The target was large ribosomal subunit protein uL22, from unclassified Planctomycetota.

Target sequence: MGYRASHQYARISPRKAGLVMSMIRGMPLEEALRVLDFSPRRAAKLVARVLRSAMANADEQEADLELLYVADARADQGPALRRMTPRARGSADVRRRPTCHLMVELEEAED

Starting binder: DEEDEELLDLLVPFFKYILRLAKKGKISEEEAEELVEEVAKILKKKYEKDSGDDEEDEEDFLDNLEMIKEIAKLFLKNIFQKQNQ

Predicted structure:
Amino acid sequence: MGYRASHQYARISPRKAGLVMSMIRGMPLEEALRVLDFSPRRAAKLVARVLRSAMANADEQEADLELLYVADARADQGPALRRMTPRARGSADVRRRPTCHLMVELEEAED
Amino acid sequence: DEEDEELLDLLVPFFKYILRLAKKGKISEEEAEELVEEVAKILKKKYEKDSGDDEEDEEDFLDNLEMIKEIAKLFLKNIFQKQNQ
């Protein structure tokens, strides 16, 4: 059973966030958080927030936080946010702004 | 395009393999950092030879490479700080 958290519509490149997610996948939670906290990267800070949300969920269910590891970590490309600039003539400029859905799942490690 | 994604997909497993060797005590911190730098250098050379003209992808690749290298080195510091305490 896993403890999940997500952050939808993050304004970060899905590729950049996905690389961070790949680095922490399989790592003990405490190690991942310590490393991400020392990184100056915005992607690392956003991922650390999602990890802390999942940790809080696990703590509420009385999981042993020392046994938690990152069982899954994903950065999915969401729907592009399309900004329409309203115009009196009815034409609109469409700008693609990719969204990123950050998801993590923690599990307790087995001895 | 697909080759660029394959190069990035290889980066993380190599770094994580190096981290695993360090956790098992099979390499020193200095050896691990040298391997991280060498892997990054090899991938950078391959990317520069294969890509050429795609400026947006090149800037993203180089920034992503630097970011992941930085993160790998932070993991190494964490591993060896625990062993030294």
């Amino acid at each position: 059973m896993g403890y999940r958290a997500s952050h939808q519509y993050a304004r970060i490149s899905p590729r950049k966030a996905g690389l961070v997610m790949s680095m922490i996948r399989g790592m003990p939670l405490e190690e991942a958080l310590r490393v991400l906290d020392f990184s100056p990267r915005r992607a690392a800070k956003l991922v650390a927030r999602v990890l802390r949300s999942a940790m809080a969920n696990a703590d509420e269910q009385e999981a042993d936080l020392e046994l938690l590891y990152v069982a899954d970590a994903r950065a999915d490309q969401g729907p592009a946010l399309r900004r329409m600039t309203p115009r009196a003539r009815g034409s609109a400029d469409v700008r693609r702004r990719p969204t990123c859905h950050l998801m993590v799942e923690l599990e307790e490690a087995e001895d | 395009d697909e080759e660029d994604e394959e190069l990035l997909d290889l980066l993380v497993p190599f770094f994580k393999y190096i981290l695993r060797l360090a956790k098992k005590g099979k390499i020193s911190e200095e050896e691990a950092e040298e391997l991280v730098e060498e892997v990054a250098k090899i991938l950078k050379k391959k990317y520069e030879k294969d890509s050429g003209d795609d400026e947006e992808d090149e800037e993203d690749f180089l920034d992503n490479l630097e970011m992941i290298k930085e993160i790998a080195k932070l993991f190494l510091k964490n591993i060896f700080q625990k062993q030294n305490q």

All structures and mutation effects described here were computed predictions, not measurements.

The first candidate, Asp4Ala, was a better predicted binder and became the running best. In the binder's first helix, Asp4 had only grazed target Arg15, and alanine made no lasting contact. Binder Asp60 gained a salt bridge to Arg15, so any benefit was probably indirect.

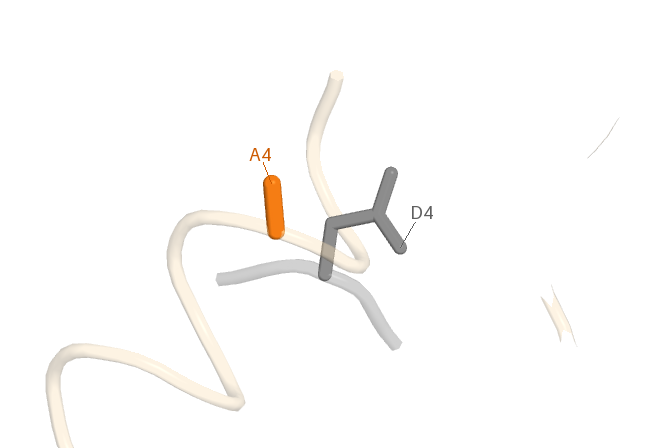
Asp4Ala, with no target residue near enough to draw; close-ups show old side chains in gray, new ones in orange and target residues in blue. These views use one predicted model apiece and draw its polar contacts as dashes; the text goes by what most predictions agree on, which may be fewer bonds.

With Asp9Leu + Lys16Pro + Phe75Trp, predicted binding was greatly reduced, and the binder could not be placed reliably. Asp9 had made no stable contact, but binder Lys16 had hydrogen-bonded to the backbone of target Ser22 and Arg25, and Phe75, in the third helix, had rested against target Met23, Met27, Glu31, Ala32 and Val35. Proline cannot donate those bonds and disrupts helices, while tryptophan may have been too bulky. Their effects could not be separated.

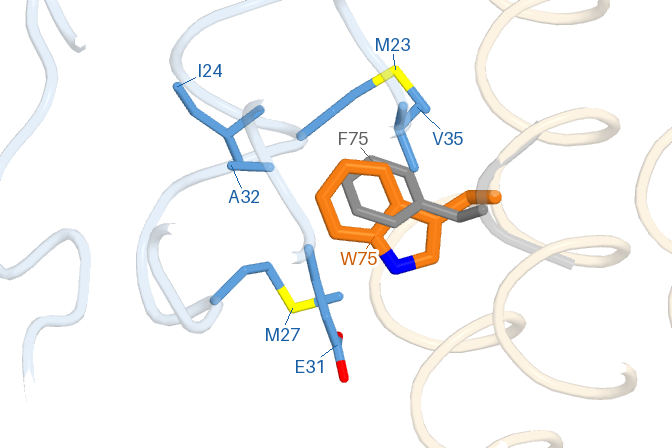
Phe75Trp with target Met23, Ile24, Met27, Glu31, Ala32 and Val35.

Glu5Ser + Lys16Arg + Met67Asp gave a much poorer predicted binder. Arginine kept the backbone hydrogen bonds, but serine lost Glu5's salt bridge to target Arg15. Binder Met67 had lain across target Lys16, Leu19, Val20 and Arg41, whereas aspartate reached only Arg41, forming a salt bridge. Losing that hydrophobic cover was a plausible, though unisolated, cause.

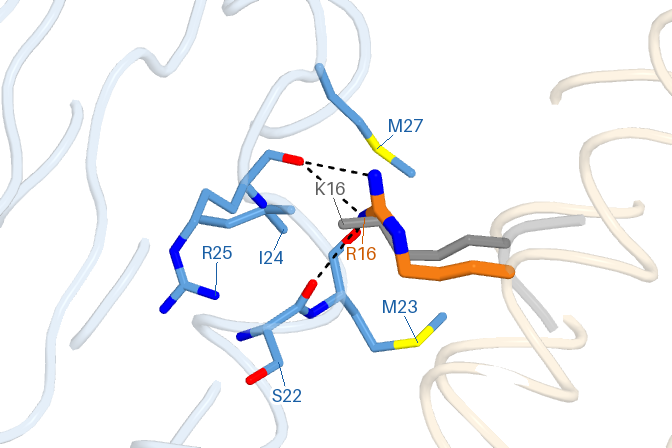
Lys16Arg with target Ser22, Met23, Ile24, Arg25 and Met27.

Predicted binding also fell sharply for Glu5Gln + Glu66Lys + Leu74Glu, which yielded no dependable complex. The mutations removed the charge paired with target Arg15, put a positive charge near target Arg41, and replaced a leucine nestled against target Val35, Phe38 and Ser39 with a carboxylate. Any of these could have contributed.

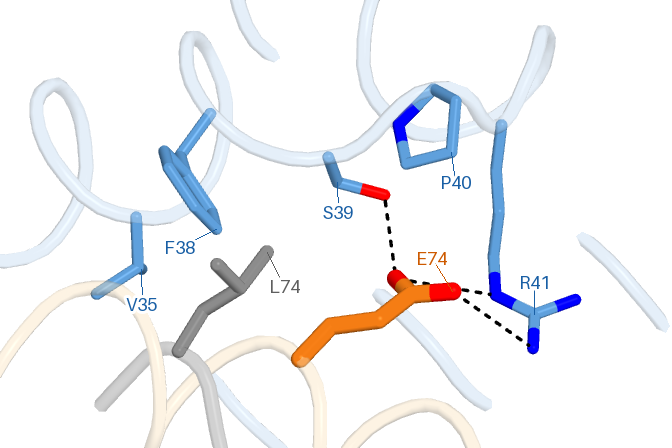
Leu74Glu with target Val35, Phe38, Ser39, Pro40 and Arg41.

Leu74Ile left predicted binding essentially unchanged. Isoleucine met the same target residues, Val35, Phe38 and Ser39, suggesting that this patch accepted either shape of aliphatic side chain. The running best kept leucine.

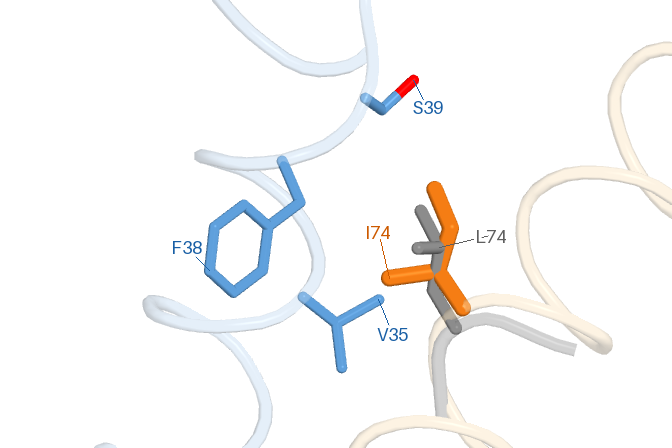
Leu74Ile with target Val35, Phe38 and Ser39.

Asp63Tyr + Asn64Asp + Ile71Asp was a far poorer predicted binder, with no trustworthy placement on the target. Binder Asp63 had formed salt bridges with target Lys16 and Arg41, Asn64 had hydrogen-bonded to that same lysine, and Ile71 had covered target Val20 and Met23. Removing the salt bridges or putting a charge against a hydrophobic surface could each have been costly.

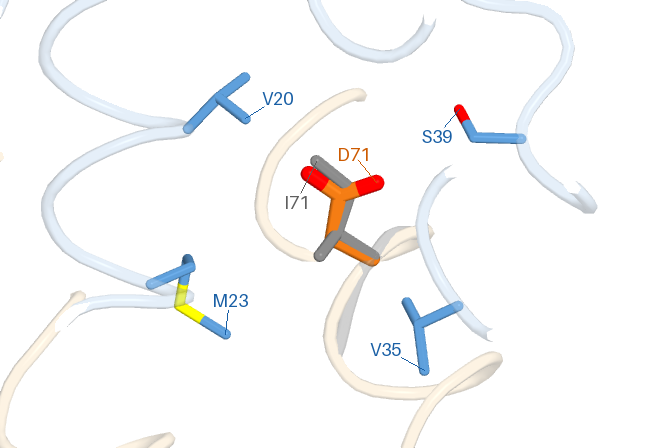
Ile71Asp, laid onto the earlier design's pose, with target Val20, Met23, Val35 and Ser39.

Asp1Tyr + Asp9Glu + Ala72Leu greatly reduced predicted binding. Tyrosine leaned on target Arg15 and added a hydrogen bond involving backbone, while Glu9 only brushed target Leu19. Leu72, like the alanine before it, hardly reached target Met23, and binder Phe75 lost contact with that methionine. Leucine may have crowded its neighbors, but the contacts did not clearly explain so large a drop.

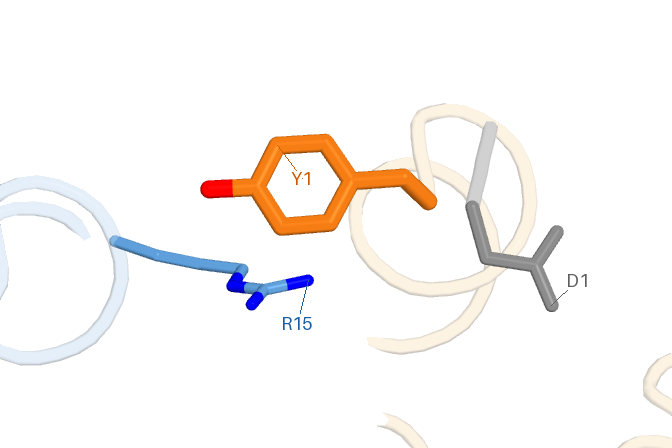
Asp1Tyr with target Arg15.

For Ile68Tyr, predicted binding was about the same. Isoleucine had touched target Leu19 and Met23, and tyrosine kept only Met23. Binder Asn64 lost its contacts, while binder Asp1 and Leu8 engaged target Arg15 and Phe15 reached target Met27. Gains and losses may have balanced, and the mutation was not kept.

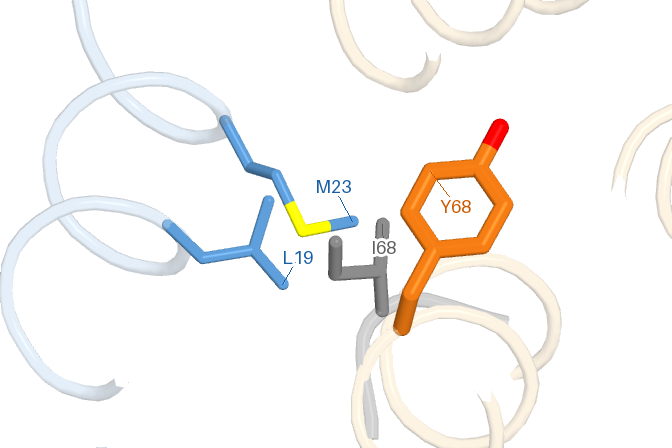
Ile68Tyr with target Leu19 and Met23.

Glu66Gln likewise made no appreciable difference to predicted binding. Both side chains merely skirted target Arg41, so the negative charge here seemed dispensable.

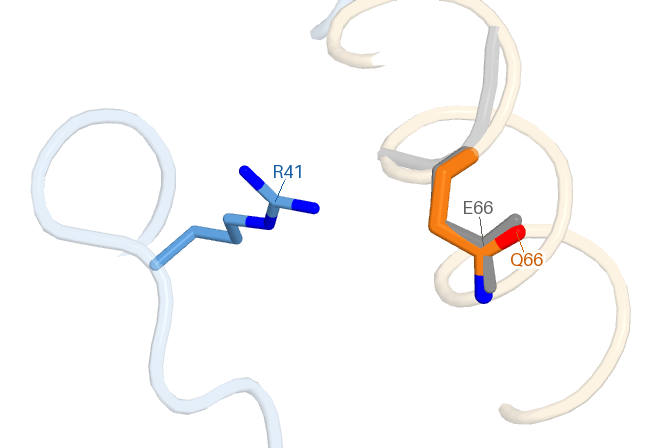
Glu66Gln with target Arg41.

Ile71Trp + Ala72Leu + Phe75Trp produced a much poorer predicted binder whose position on the target was uncertain. All three mutations enlarged side chains near target Met23, where Ile71 and Phe75 had already fitted against the surface. Overcrowding was a reasonable inference, though no single mutation could be blamed.

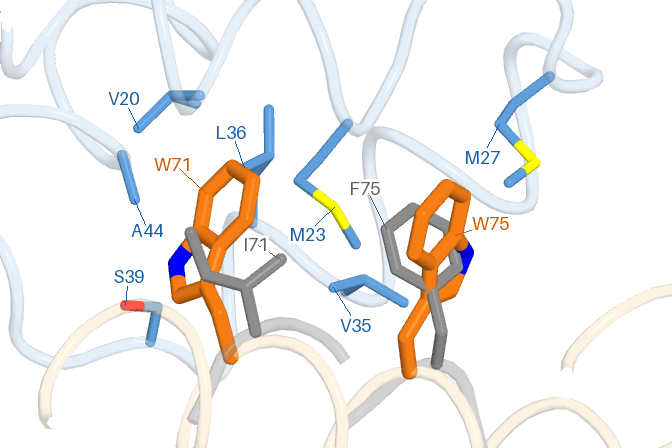
Ile71Trp and Phe75Trp, laid onto the earlier design's pose, with target Val20, Met23, Met27, Val35, Leu36, Ser39 and Ala44.

Predicted binding was reduced by Leu19Tyr in the binder's first helix. The leucine had been only marginally in touch with target Met23 and Met27, whereas tyrosine lay against target Met27 and Glu31 and hydrogen-bonded to the latter. Binder Phe75, however, lost contact with Met23. The larger ring may have disturbed the neighboring fit by more than its new contacts repaid.

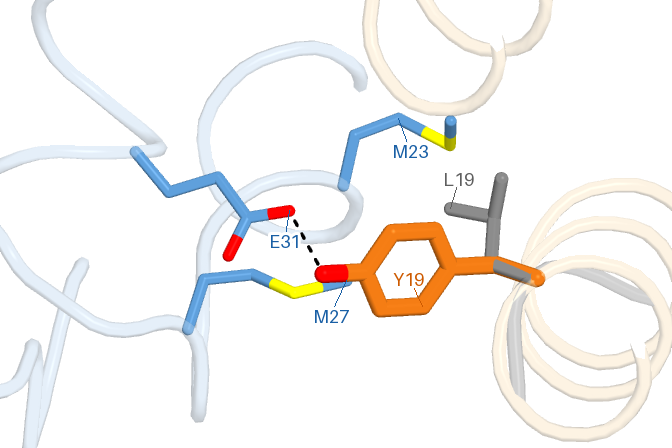
Leu19Tyr with target Met23, Met27 and Glu31.

Asn78Gln was neither a better nor a poorer predicted binder. Glutamine kept the hydrogen bond to target Arg34 and added one to the backbone of target Glu31. Binder Asp9 replaced Asp60 as a partner for target Arg15, and Phe75 again left Met23, so that loss did not always carry a penalty. Asparagine was retained.

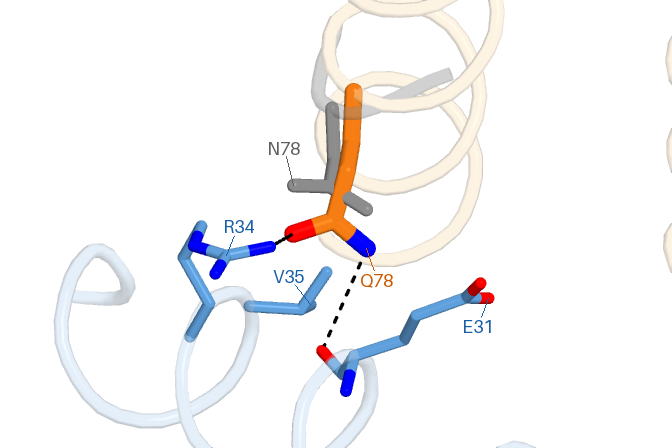
Asn78Gln with target Glu31, Arg34 and Val35.

Asp1Glu gave a poorer predicted binder. At the binder's N-terminus, aspartate had made glancing contact with target Arg15, and glutamate made none that persisted. The salt bridge from binder Asp60 to Arg15 disappeared, but it had also vanished harmlessly with Leu74Ile and Asn78Gln, so the contacts left this result unexplained.

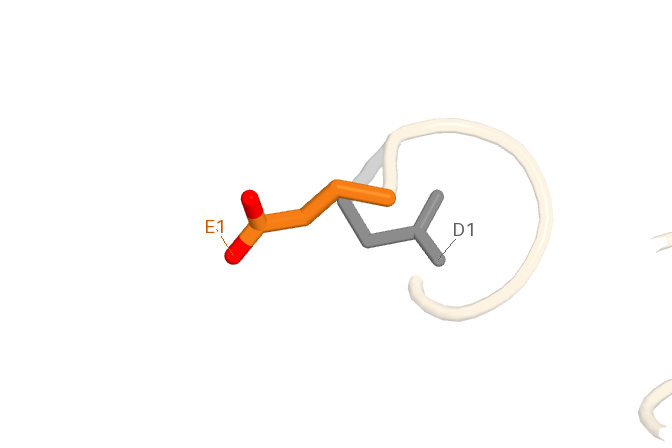
Asp1Glu, with no target residue near enough to draw.

With Glu5Thr + Asn64Asp + Phe75Met, predicted binding improved, and this candidate became the running best. Threonine gave up Glu5's salt bridge to target Arg15, and Asp60 lost its own, but Asp64 now paired with both target Arg15 and Lys16 while still touching target Leu19. Met75 kept target Met23, Met27 and Val35, releasing Glu31 and Ala32, and binder Leu8 settled against Arg15. A carboxylate beside basic residues and a flexible side chain on a methionine-rich patch both made chemical sense, but no mutation could be credited alone. Asn64Asp had also been in an earlier, much poorer predicted binder, which suggested that its companions there had done the damage.

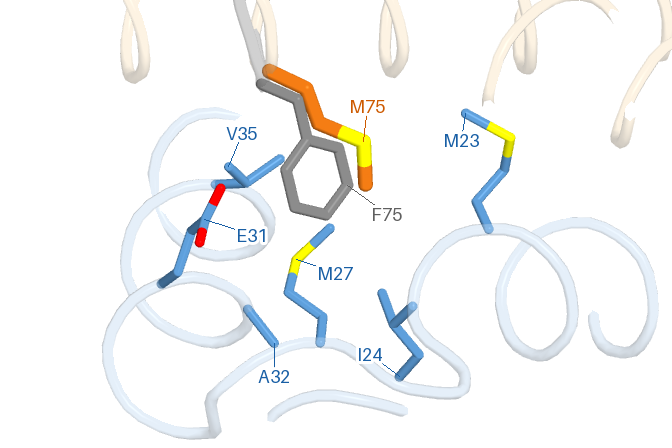
Phe75Met with target Met23, Ile24, Met27, Glu31, Ala32 and Val35.

Against this new running best, Phe15Leu left predicted binding effectively unaltered. Leucine contacted target Met23 as phenylalanine had, so an aromatic ring appeared unnecessary. The mutation was not carried forward.

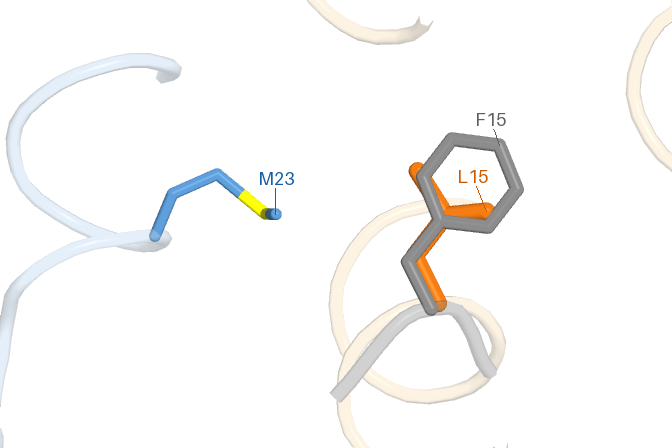
Phe15Leu with target Met23.

Asp63Trp reduced predicted binding. The aspartate's salt bridges to target Lys16 and Arg41 were lost, and tryptophan scarcely reached Arg41. This mutation on its own supported a preference for negative charge over aromatic bulk, consistent with the earlier candidate containing Asp63Tyr.

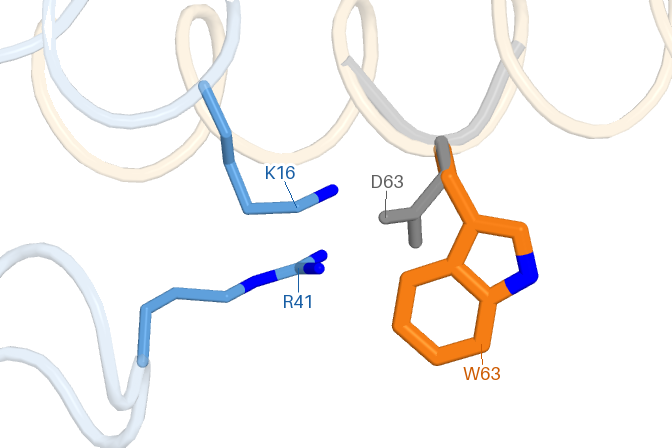
Asp63Trp with target Lys16 and Arg41.

The best design overall carried Asp4Ala + Glu5Thr + Asn64Asp + Phe75Met. It was a far better predicted binder than the start, with a confidently modelled interface.

Final binder: DEEATELLDLLVPFFKYILRLAKKGKISEEEAEELVEEVAKILKKKYEKDSGDDEEDEEDFLDDLEMIKEIAKLMLKNIFQKQNQ

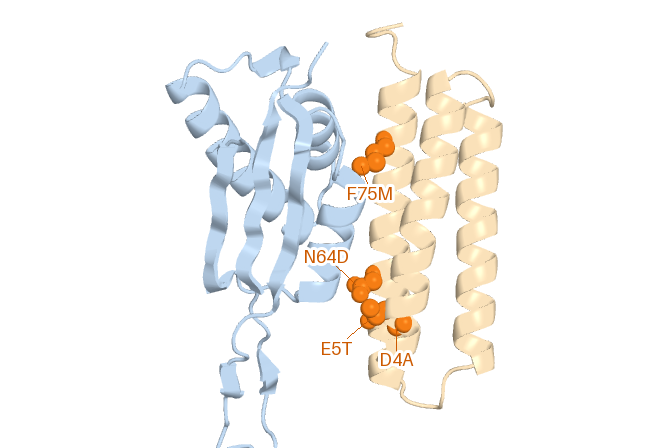
The final complex, with the target in pale blue, the binder in pale orange and side chains that differ from the start as orange spheres.

For this target, the predictions favored a hydrophobic center of moderately sized side chains. Binder Val12, Phe15, Ile68, Ile71 and Met75 gathered around target Met23, while Leu8 and Met67 covered target Leu19, and Leu74 met target Phe38 and Ser39. Leucine was tolerated at binder position 15, tyrosine at 68 and isoleucine at 74.

Around that center, they favored acidic residues at binder positions 63, 64 and 70, facing the target's basic Arg15, Lys16 and Arg41, with the most direct evidence at 63. The best design also kept binder Lys16 bonded to the target backbone, Lys23 paired with target Glu31, and an amide at 78 for target Arg34. A small, uncharged alanine was preferred to aspartate at binder position 4.

The predictions argued against tryptophan at binder position 63, tyrosine at 19 and glutamate at 1. Less certainly, because these came only in combinations, they disfavored charges at 67, 71 or 74, tryptophan at 71 or 75, leucine at 72 and proline at 16. Extra contacts did not by themselves make a better predicted binder.